The target is large ribosomal subunit protein bL12: MAKLSQDDLLAQFEEMTLIELSEFVKAFEEKFDVTAAAAVAVAGPAAGGAPAEAEAEQDEFDVILTGAGEKKIQVIKVVRELTSLGLKEAKDLVDGTPKPVLEKVAKEAAEKAAESLKAAGASVEVK

The starting binder is an antibody Fv, numbered sequentially along each chain: VH: QITLKESGPTLVKPTQTLTLTCTFSGFSLAEDIGGKSWIRQPPGKALEWLASIFFADKKVYNPSLKSRLTVTKDTSKNQVVLTMTNMDPVDTATYYCARQKDGGAEYWGQGTLVTVSS VL: DIQMTQSPSSLSTSVGDRVTITCRASQDVDDELAWYQQKPGKAPKLLIYDADSLQSGVASRFSGSGSGTDFTFTISSLQPEDVATYFCQQSVRGPWTFGQGTKLEIK

The site combines a nonpolar patch around target Leu82, Leu102 and Ala109 with a charged stretch containing Lys77, Arg80, Glu81 and Lys91. The heavy chain covers the patch and reaches target Glu81, Thr83, Ser84 and Lys112. The light chain pairs acidic side chains with target Lys77, Arg80 and Lys91 and rests against Leu87.

All structures and binding outcomes here come from computation, and none has been measured. Each mutant is compared with its parent, the best design so far, and replaces it only if predicted binding improves.

What does light E32N do in CDR-L1? Predicted binding is essentially unchanged. Glu32 forms a salt bridge with target Arg80 and touches Leu87, whereas Asn32 meets Gly86 and hydrogen-bonds to the Leu87 backbone. The binder also shifts, rearranging heavy-chain contacts, so the new interactions may offset the lost charge pair.

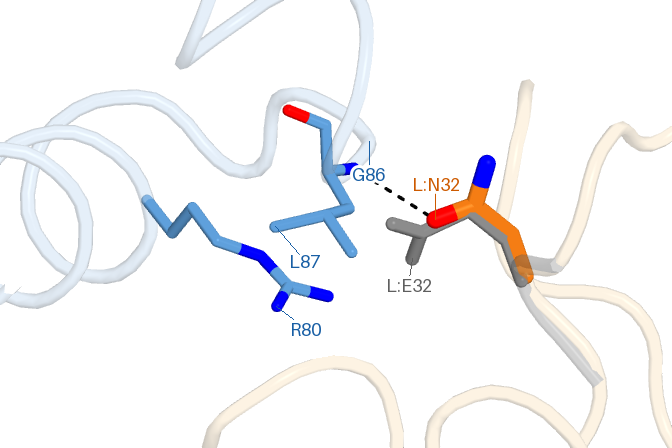
Light E32N near target Arg80, Gly86 and Leu87, with the old side chain in gray overlaid on the new pose, the new one in orange and target residues in blue. The close-ups each come from a single predicted structure, whose polar contacts are dashed; only those that persist from model to model count as bonds in the text.

How do heavy I33Y and F55Y fare together? The mutant is predicted to bind far more weakly. In the parent, Ile33 lies against target Glu81 and Leu82, and Phe55 against Leu82, Ala109 and Lys112. The mutant cannot be placed reliably. Extra bulk or hydroxyl groups may suit this patch poorly, but neither mutation can be singled out.

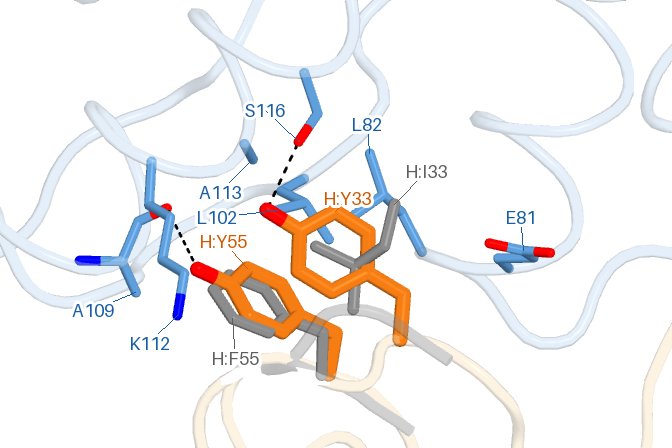
Heavy I33Y and F55Y with target residues including Glu81, Leu82, Ala109 and Lys112.

What about heavy F55L alone? Predicted affinity stays about level. Leucine keeps the contact with target Ala109 but loses those with Leu82 and Lys112. A smaller nonpolar side chain apparently suffices at this CDR-H2 position.

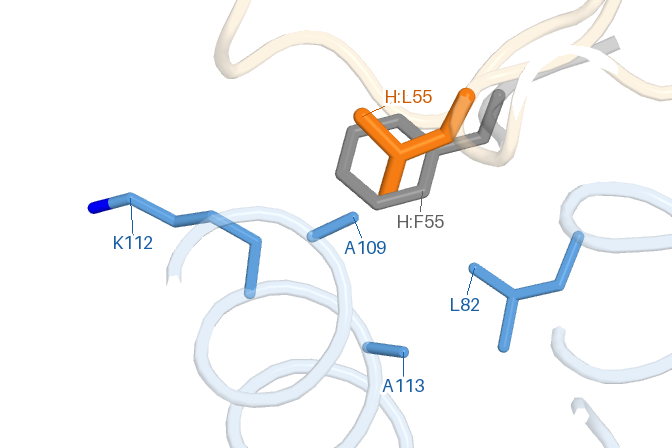
Heavy F55L beside target Leu82, Ala109, Lys112 and Ala113.

What happens when heavy I33N is paired with heavy D102Q? Predicted binding is greatly reduced, and the mutant's placement is uncertain. D102Q removes a CDR-H3 negative charge close to target Glu81, which in principle eases repulsion. I33N puts a polar amide where a hydrocarbon meets target Leu82. Lost nonpolar packing is a plausible cause, though the two effects are not separated.

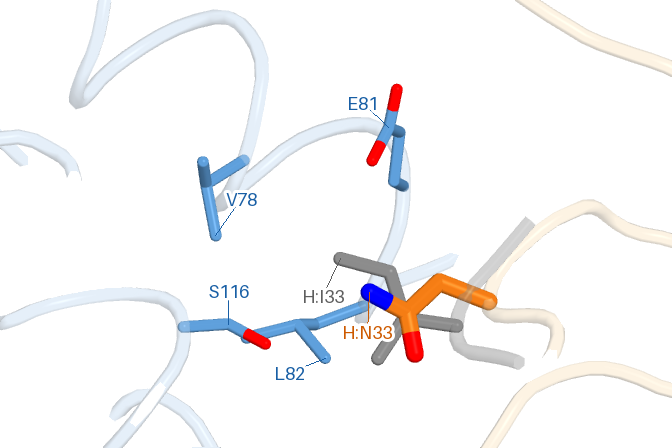
Heavy I33N among target Val78, Glu81, Leu82 and Ser116.

How does heavy F55S with light D30G compare? Predicted affinity is much lower, with no dependable model of the complex. Serine offers little of the nonpolar surface that Phe55 presents to target Leu82 and Ala109. Glycine has no side chain to replace Asp30, which touches target Leu87 and pairs with Lys91. Either loss, or both, could be responsible.

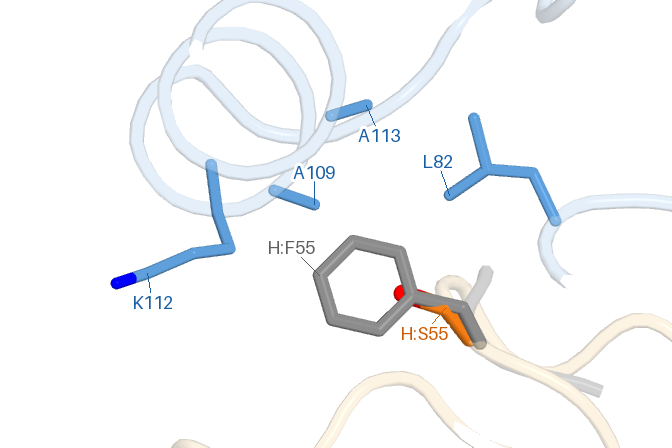
Heavy F55S overlaid on the parent's pose, with target Leu82, Ala109, Lys112 and Ala113.

What is the effect of heavy F54N? This mutant is predicted to bind more weakly. The Phe54 ring in CDR-H2 lies across target Leu82, Thr83 and Ser84. Where asparagine would sit is unresolved, but a small amide probably cannot cover the same stretch.

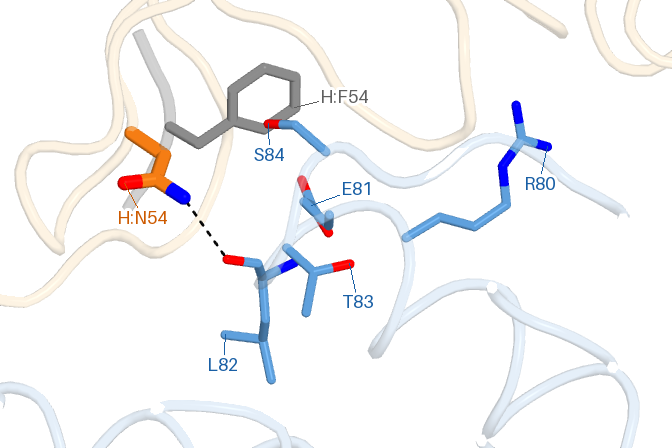
Heavy F54N alongside target Arg80 through Ser84.

How does the interface respond to heavy G34R? Predicted binding hardly moves. Gly34 in CDR-H1 only grazes target Glu81, while Arg34 forms a salt bridge with it, and heavy Glu31 loses its contact with target Lys112. The cost of desolvating and ordering a long charged side chain may cancel the benefit of the new pair.

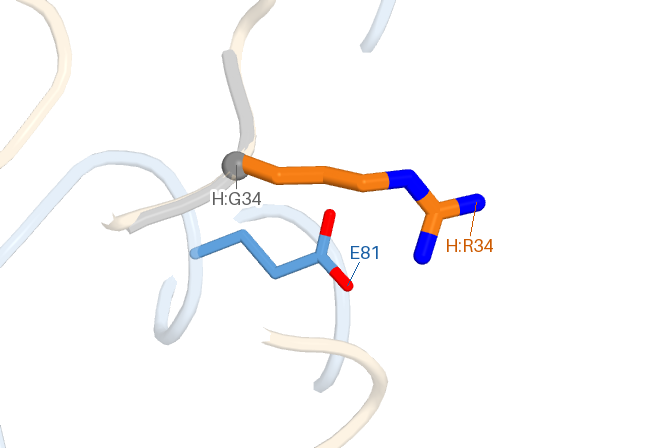
Heavy G34R and target Glu81, with the parent overlaid on the new pose.

What follows from heavy E31Q, in the same loop? The mutant is predicted to bind about as tightly as the parent. Glu31 rests against target Lys112 without a salt bridge, and the neutral Gln31 just brushes it. This suggests that the charge contributes little.

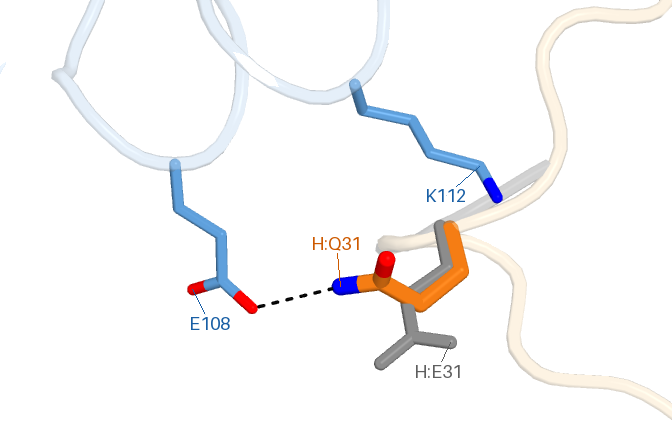
Heavy E31Q near target Glu108 and Lys112, with the parent overlaid on the new pose.

What do light D50L and S91Y do together? Predicted binding is reduced. Asp50 in CDR-L2 forms a salt bridge with target Lys77, whereas Leu50 finds no lasting partner. In CDR-L3, Tyr91 keeps the hydrogen bond that Ser91 makes through its backbone to target Arg80. The lost salt bridge is the likelier explanation, although a cost from the larger tyrosine cannot be excluded.

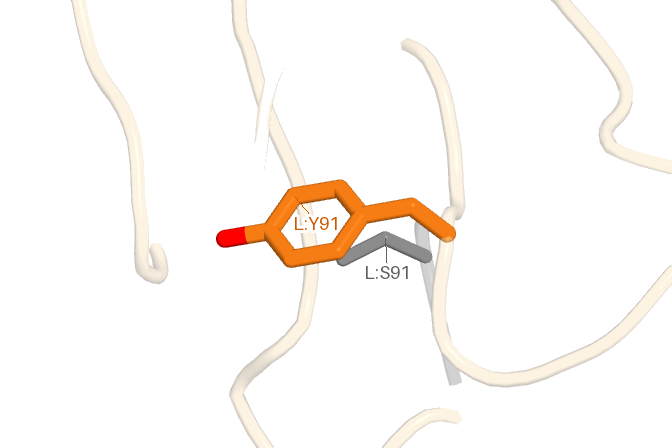
Light S91Y, with no target residue near enough to be drawn.

And heavy E31Y combined with light D30R? Predicted affinity is far lower, and no reliable binding position emerges. Arg30 puts a positive charge where Asp30 pairs with target Lys91, which could turn attraction into repulsion. Tyr31 adds bulk near target Lys112, and its share of the effect is unknown.

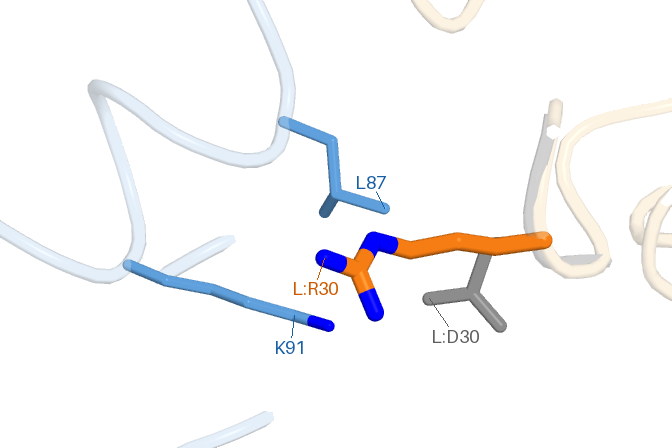
Light D30R overlaid on the parent's pose, with target Leu87 and Lys91.

Where do heavy F54T and A56Y lead? The mutant is predicted to bind much more weakly, and its contacts cannot be assigned with confidence. Threonine removes the ring that covers target Leu82 through Ser84, while tyrosine adds one where the small Ala56 meets target Leu102. Lost coverage, crowding or both may be at work.

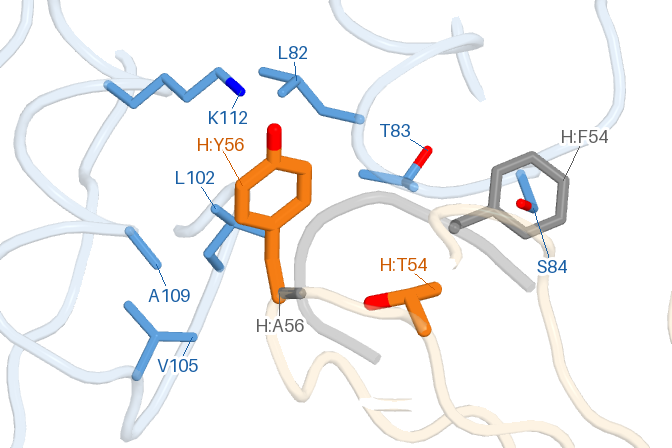
Heavy F54T and A56Y with target residues including Leu82, Thr83, Ser84 and Leu102.

What does heavy F54Y do? Predicted binding is improved, and this mutant becomes the parent. Tyr54 keeps an aromatic ring against target Thr83 and Ser84, though the Leu82 contact drops out in this model. A hydroxyl may suit these polar loop residues, but no new hydrogen bond appears, and the contacts alone do not explain the gain.

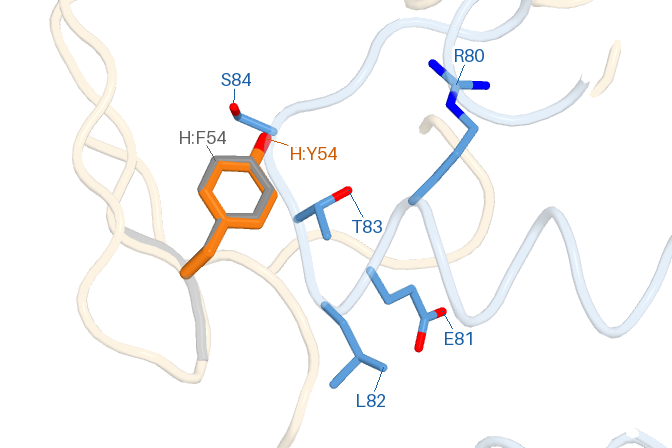
Heavy F54Y alongside target Arg80 through Ser84.

With Tyr54 in place, how do heavy E31D and K58Q fare? Predicted affinity is higher, and both mutations are carried forward. Heavy position 31 only skims target Lys112, whether it holds glutamate or aspartate. Lys58 leans on target Ser84, whereas Gln58 hydrogen-bonds to the backbone of Leu82. That bond is a plausible source of the gain, but K58Q is not tested alone.

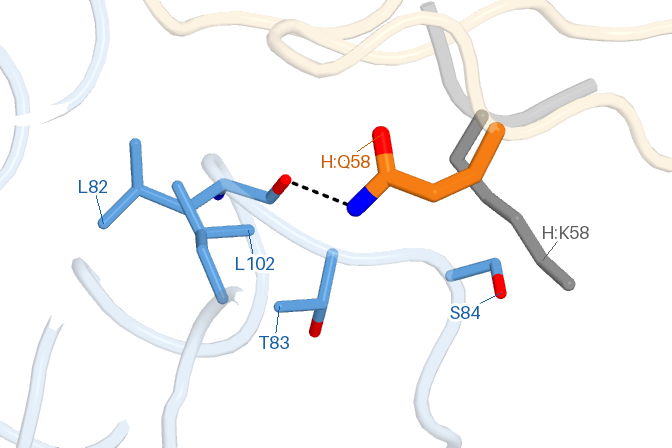
Heavy K58Q near target Leu82, Thr83, Ser84 and Leu102.

What happens when this parent receives heavy Y54I? Predicted binding is sharply reduced. In this parent Tyr54 covers target Leu82, Thr83 and Ser84, but Ile54 scarcely reaches Ser84. The binder shifts, heavy Gln58 loses its hydrogen bond, and light Asp30 parts from target Leu87 and Lys91. New contacts do not make up for this: heavy Asp31 pairs with target Lys112, heavy Phe55 touches Ala113, and light Glu32 hydrogen-bonds to the Leu87 backbone. Position 54 seems to need the broad face of a ring, beyond simple hydrophobicity.

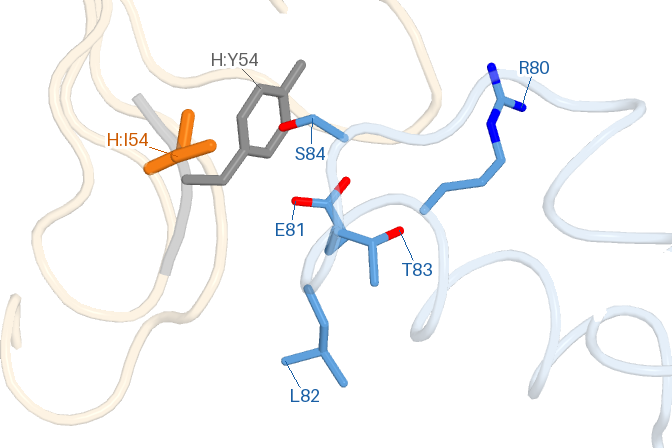
Heavy Y54I alongside target Arg80 through Ser84.

The best design overall carries heavy E31D, F54Y and K58Q: VH: QITLKESGPTLVKPTQTLTLTCTFSGFSLADDIGGKSWIRQPPGKALEWLASIYFADQKVYNPSLKSRLTVTKDTSKNQVVLTMTNMDPVDTATYYCARQKDGGAEYWGQGTLVTVSS VL: DIQMTQSPSSLSTSVGDRVTITCRASQDVDDELAWYQQKPGKAPKLLIYDADSLQSGVASRFSGSGSGTDFTFTISSLQPEDVATYFCQQSVRGPWTFGQGTKLEIK

It is predicted to bind far more tightly than the starting design, with moderate confidence in the modelled interface.

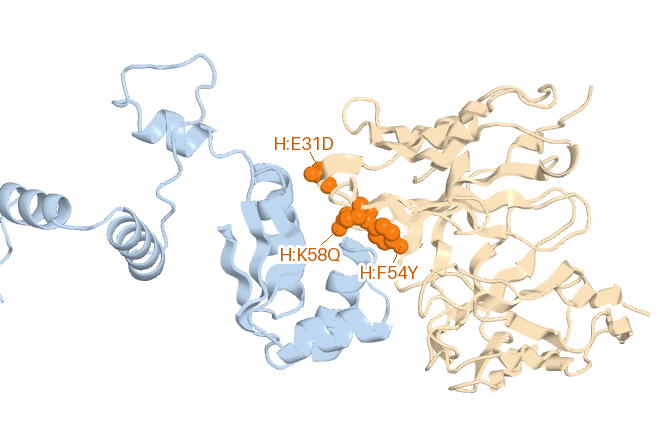
The final complex, with the target in pale blue, the binder in pale orange and the side chains changed by heavy E31D, F54Y and K58Q as orange spheres.

Against this target, the predictions favor an aromatic ring at heavy 54, preferably tyrosine, over target Leu82 through Ser84. Around it they favor nonpolar side chains at heavy 33 and 55, a small one at heavy 56, and a glutamine at heavy 58 that reaches the target backbone, although this evidence comes mostly from paired mutations. On the light chain, also judging from pairs, they favor keeping acidic residues at 30 and 50 opposite target Lys91 and Lys77. Light 91 and 92 add hydrogen bonds through their backbones to target Arg80 and, for 92, Leu87.

There is some freedom at heavy 31, heavy 34 and light 32, and leucine can serve at heavy 55, so gaining or losing a contact need not change predicted affinity. The changes to avoid are removing the ring at heavy 54, combinations that strip or crowd the nonpolar packing around target Leu82, and combinations that take away the acidic partners of target Lys77 and Lys91.